Scientist: Here are the two chains, each numbered sequentially from its first residue.
Target, a NUDIX-family hydrolase from Bacillota: MHDLTQKTRKKDIIFEGQILRVRKDEAEMPDGQIVEREVVEHPGGVGIALENEDGKFFLVRQWRYAQEQETLEFPAGKKEKGEDPLMTAMREIVEETGYEGCDWKYLGSMMPTPAYDTEVIELYYARKGAFRGQHLDSDEDLDVAAYSLEELTDAVLAGKLRDAKTMYLTLLLRELRARGEI
Starting nanobody: QVQLQESGGGLVQAGGSLRLSCAASGGSISDYDIGWFRQAPGKEREFVAASYARAGYTYYADSVRGRFTISRDNAKNTVYLEMNSLKPEDTAVYYCAARDVRRVDIDPRTGYDFWGQGTQVTVSS
Where does the nanobody sit?

Colleague: On a patch of the target built from the helix residues E151 to A158, the loop G159 to R162, and strand residues R61, Q69 to L72 and Y147. Both the structures and the verdicts on binding here are computed, not measured. In the starting model, the binder's D33 (CDR1) forms a salt bridge with the target's K160. In CDR2, Y52 packs on A158 and K160, while Y57 packs on L157 and A158 and hydrogen-bonds to the backbone of L157. In CDR3, R103 pairs with E70 but lies near R61, V104 covers R61 to L72, and I106 fills a pocket formed by L72, Y147 and A155.

Scientist: Take the mutant R99G + I106G, both in CDR3. What happens?

Colleague: It is expected to be a much weaker binder, so the starting design remains the baseline. R99 sits near K160, a like charge, while I106 packs on L72, Y147 and A155. The model no longer places either glycine reliably. Glycine has no side chain to fill the I106 pocket, which may matter, but the pair can't be separated.

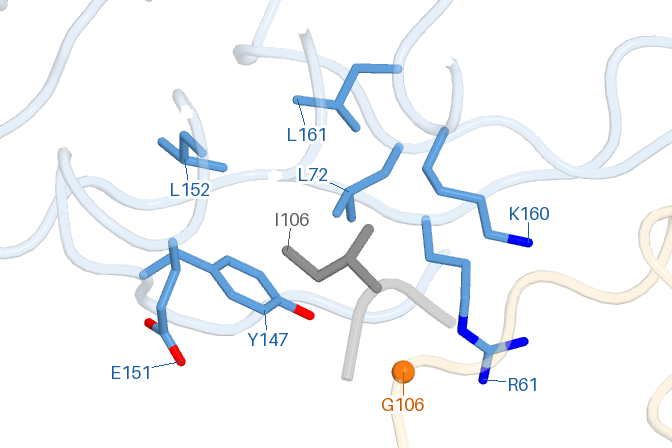
Close-up of I106G laid onto the earlier design's pose, with the old side chain gray, the new one orange, and target residues including L72, Y147 and E151 blue. Throughout, dashed lines are the polar contacts of just the one model drawn; the text follows the consensus of the predictions, so the two can differ.

Scientist: And V104D, also in CDR3?

Colleague: Predicted binding is reduced, and the baseline stands. V104 packs on the target's R61, E70, T71 and L72, and its backbone hydrogen-bonds to E70. With aspartate, no dependable placement emerges. A charged side chain is probably a poor substitute for a greasy one here, especially beside the acidic E70.

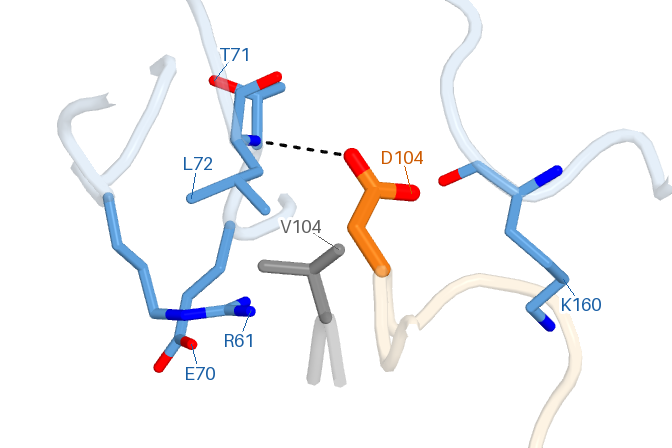
Close-up of V104D with target residues R61, E70, T71, L72 and K160.

Scientist: R103S removes the arginine that pairs with E70. Does that matter?

Colleague: The mutant is expected to be a stronger binder, and it becomes the baseline. The salt bridge with E70 disappears, but so does the like charge near R61, which may be part of the benefit. S103 now hydrogen-bonds to K160 through its backbone, as does V101. Elsewhere, A55 packs on A158 and Y57 trades its bond to the L157 backbone for one to D154. R102 loses its contacts with Q69 and E70.

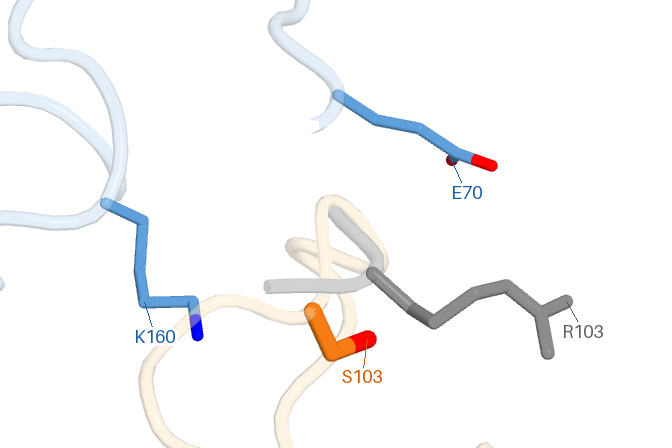
Close-up of R103S with target residues E70 and K160.

Scientist: Next, Y57V + S103N, one mutation in CDR2 and one in CDR3.

Colleague: Computed binding goes down sharply, so the R103S design is kept. Y57 was packing on L157 and A158 and bonding to D154; S103 was holding K160 through its backbone. Neither replacement is placed with confidence. Valine is smaller than tyrosine and can't hydrogen-bond through its side chain, a likely handicap, though S103N may contribute too.

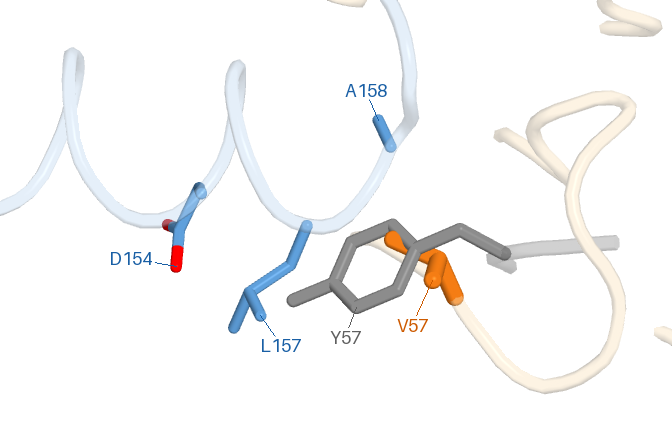
Close-up of Y57V with target residues D154, L157 and A158.

Scientist: What does A55S do in CDR2?

Colleague: Predicted binding is essentially unchanged, and the baseline stays. A55 packs on A158. Serine keeps that contact, and its side chain adds hydrogen bonds to the backbones of L157 and A158. Those extra bonds bring no predicted gain, and the contacts don't show why.

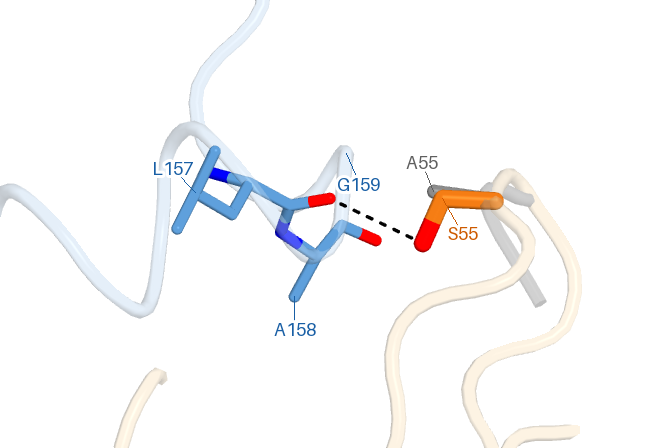
Close-up of A55S with target residues L157, A158 and G159.

Scientist: I106V is a subtle trim in CDR3. Is it tolerated?

Colleague: No, it is expected to reduce affinity severely, and the baseline holds. I106 packs on L72, Y147 and A155, whereas the valine has no reliable modelled position. The smaller side chain probably fills the pocket less well.

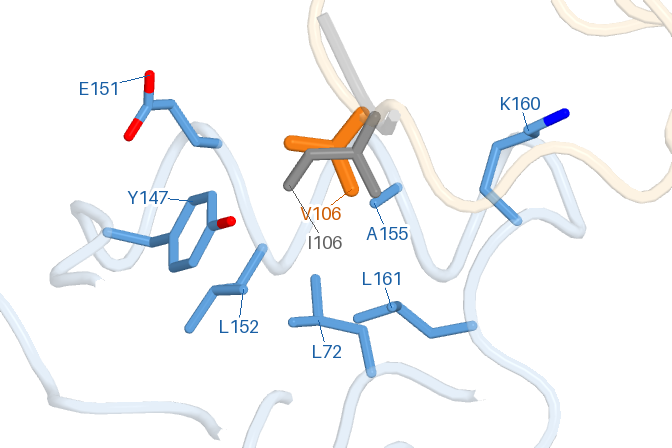
Close-up of I106V with target residues including L72, Y147, E151 and A155.

Scientist: Back in CDR2, how about A55V?

Colleague: This one comes out level with the baseline, which is not replaced. Valine packs on A158 just as alanine does, so the modest added bulk seems to be accommodated without paying off.

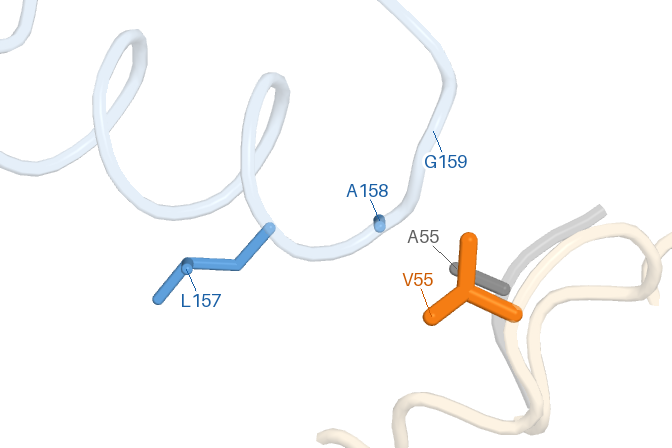
Close-up of A55V with target residues L157, A158 and G159.

Scientist: Y57S tests position 57 alone. What is the result?

Colleague: Computed binding falls a long way, and the baseline remains. The tyrosine's packing on L157 and A158 and its hydrogen bond to D154 have no confident replacement in the model. Serine is polar but small, so it likely can't cover the same surface.

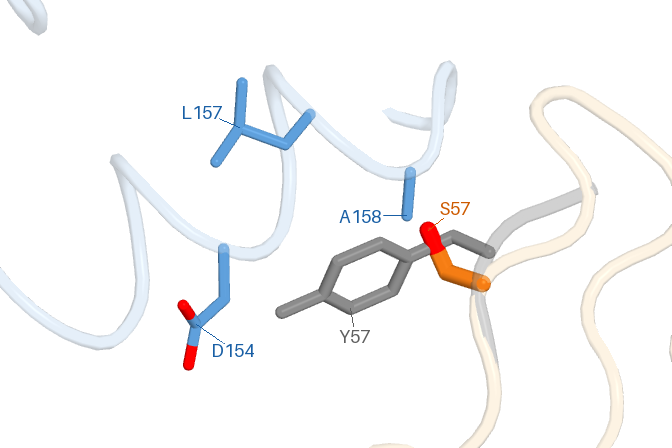
Close-up of Y57S with target residues D154, L157 and A158.

Scientist: Now R102N + D105I, both in CDR3.

Colleague: Together they are expected to enhance affinity, and both join the baseline. The contacts hardly account for it: position 102 only grazes Q69 (and, as arginine, E68), and position 105 lightly touches K160 before and after. Neither mutation can be credited on its own.

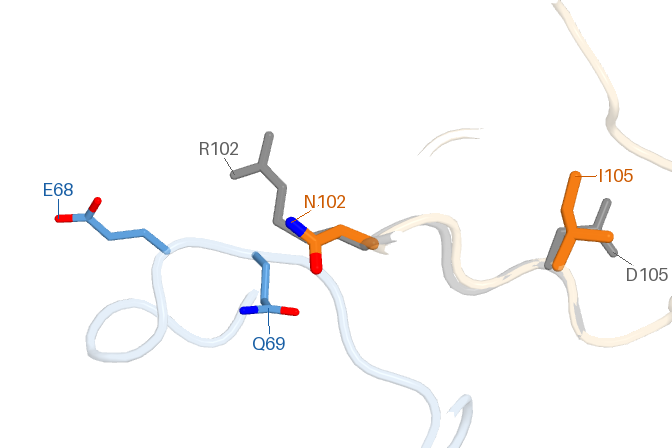
Close-up of R102N and D105I with target residues E68 and Q69.

Scientist: What about Y52V + V104N, spanning CDR2 and CDR3?

Colleague: The mutant is predicted to bind far more weakly, so it is dropped. Y52 packs on A158 and K160; V104 packs on R61, E70 and T71. Both new side chains lack a trustworthy placement. Valine gives up tyrosine's aromatic ring and asparagine is polar where valine was greasy, so either could plausibly hurt.

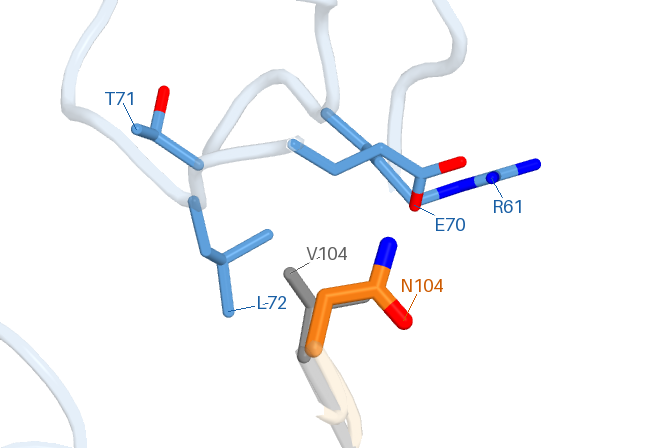
Close-up of V104N laid onto the earlier design's pose, with target residues R61, E70, T71 and L72.

Scientist: And I105V + I106V in CDR3?

Colleague: Predicted binding is reduced, and the baseline is untouched. Position 105 still just brushes K160. At 106, isoleucine reaches L72, Y147, E151 and A155, while valine keeps only Y147 and A155. The lost packing is a likely cause, in line with I106V alone on the earlier baseline.

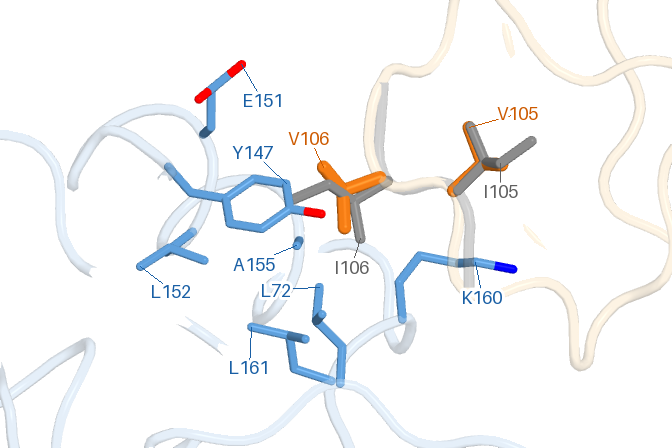
Close-up of I105V and I106V with target residues including L72, Y147, E151 and A155.

Scientist: Y57W keeps an aromatic ring in CDR2. Is that enough?

Colleague: Apparently not: it is expected to be a weaker binder, and Y57 stays. Tryptophan still packs on L157 and A158, but the hydrogen bond to D154 is gone, which probably explains at least part of the drop.

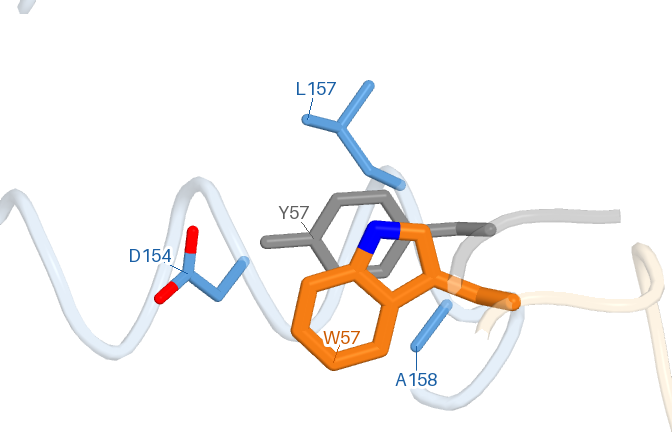
Close-up of Y57W with target residues D154, L157 and A158.

Scientist: Then G56D + V101A, in CDR2 and CDR3.

Colleague: Computed binding goes up, and both mutations are carried forward. Position 56 has no steady contact with the target in either version, and position 101 keeps its backbone hydrogen bond to K160. The listed contacts therefore don't explain the gain or say which mutation matters.

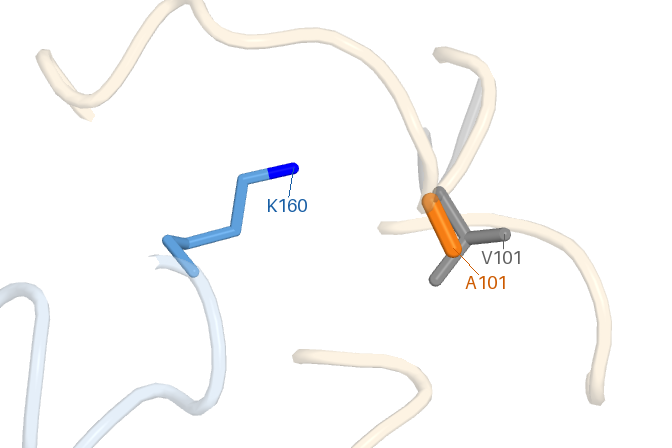
Close-up of V101A with target residue K160.

Scientist: Y52Q looks at position 52 by itself. How does it fare?

Colleague: It is expected to be a much weaker binder, leaving the baseline in place. Y52 packs on A158 and K160, but glutamine makes only slight contact with A158, and D33 stops packing on K160. Losing the broad aromatic surface is the probable reason.

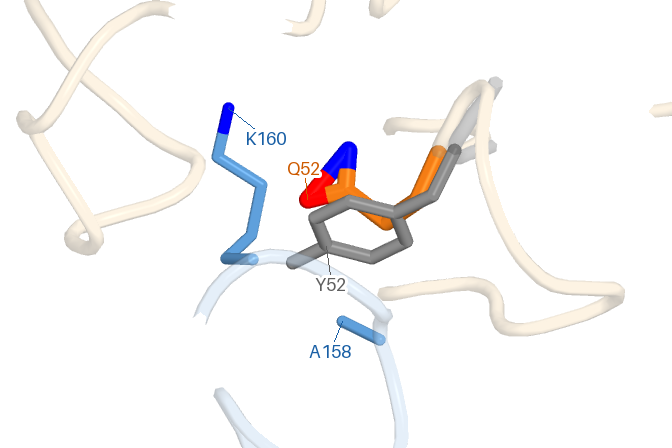
Close-up of Y52Q with target residues A158 and K160.

Scientist: If smaller side chains were tried at 106, what about a larger one, I106W?

Colleague: Predicted binding is again heavily reduced, and the isoleucine is retained. Tryptophan keeps the contacts with L72, Y147, E151 and A155 and adds K160, while N102 gains packing on Q69. However, D33 no longer packs on K160 and Y57 loses its bond to D154. The larger side chain may disturb the surrounding fit.

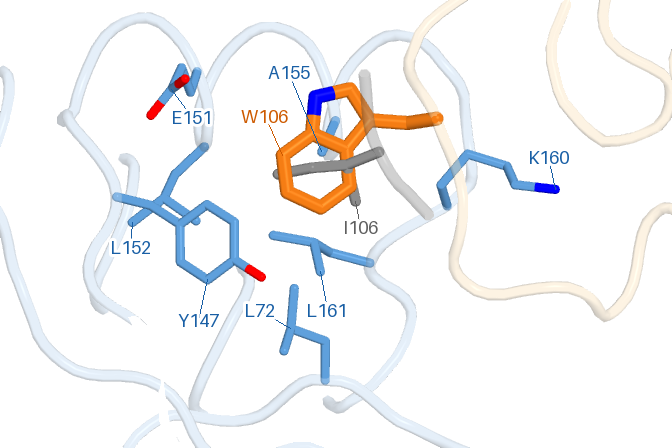
Close-up of I106W with target residues including L72, Y147, E151, A155 and K160.

Scientist: And N102F + S103Y in CDR3?

Colleague: Computed binding drops steeply, so the baseline does not change. N102 lightly touches Q69, E70 and R162, and S103 bonds to K160 through its backbone. Neither aromatic replacement settles into a credible position. Two added bulky rings may be hard to fit, but their effects can't be told apart.

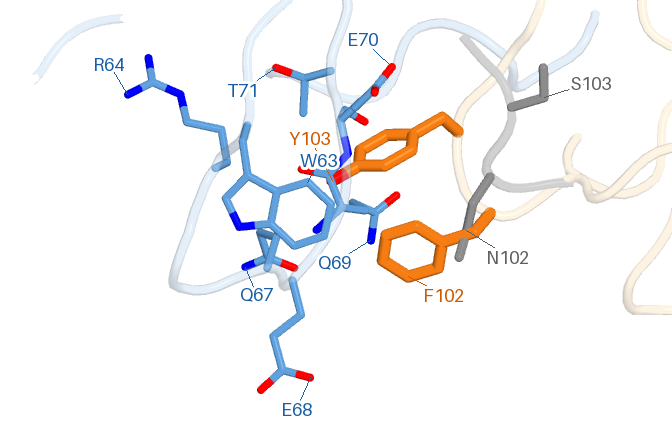
Close-up of N102F and S103Y laid onto the earlier design's pose, with target residues including Q69, E70 and T71.

Scientist: Which design is best overall?

Colleague: The baseline carrying R103S, R102N + D105I and G56D + V101A. It is predicted to bind far more strongly than the start, though its interface is modelled with only moderate confidence.
Final nanobody: QVQLQESGGGLVQAGGSLRLSCAASGGSISDYDIGWFRQAPGKEREFVAASYARADYTYYADSVRGRFTISRDNAKNTVYLEMNSLKPEDTAVYYCAARDANSVIIDPRTGYDFWGQGTQVTVSS

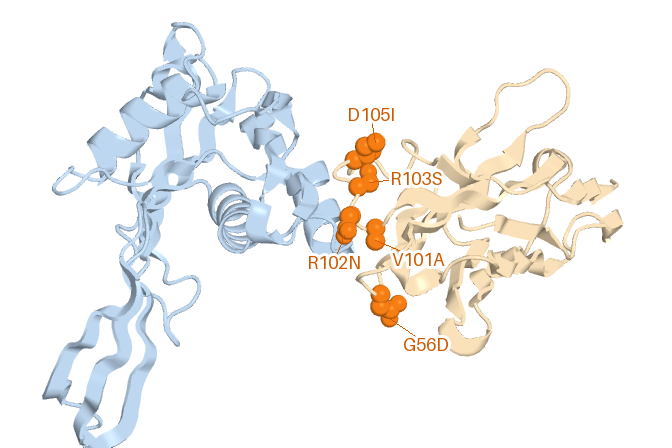
The whole final complex, with the target pale blue, the binder pale orange, and the side chains that differ from the start shown as orange spheres.

Scientist: So what does this target want from a binder?

Colleague: The predictions favor a snug, greasy contact at 106: isoleucine suits the pocket of L72, Y147, E151 and A155, while valine is too small and tryptophan fares badly too. At 57 they favor tyrosine, which both packs on L157 and A158 and bonds to D154; serine and tryptophan each fall short. Position 52 wants tyrosine's broad surface against A158 and K160 rather than glutamine. Position 104 favors valine over aspartate; asparagine was tried only alongside Y52V.

At 103, small serine beats arginine, despite the lost salt bridge. Position 55 is permissive, with alanine, serine and valine about equal. The paired gains at 102 and 105, and at 56 and 101, remain unassigned. D33's salt bridge with K160 looks useful but is untested. What the predictions advise against is charge at 104, any of the tried resizings at 106, and giving up the tyrosines at 52 and 57.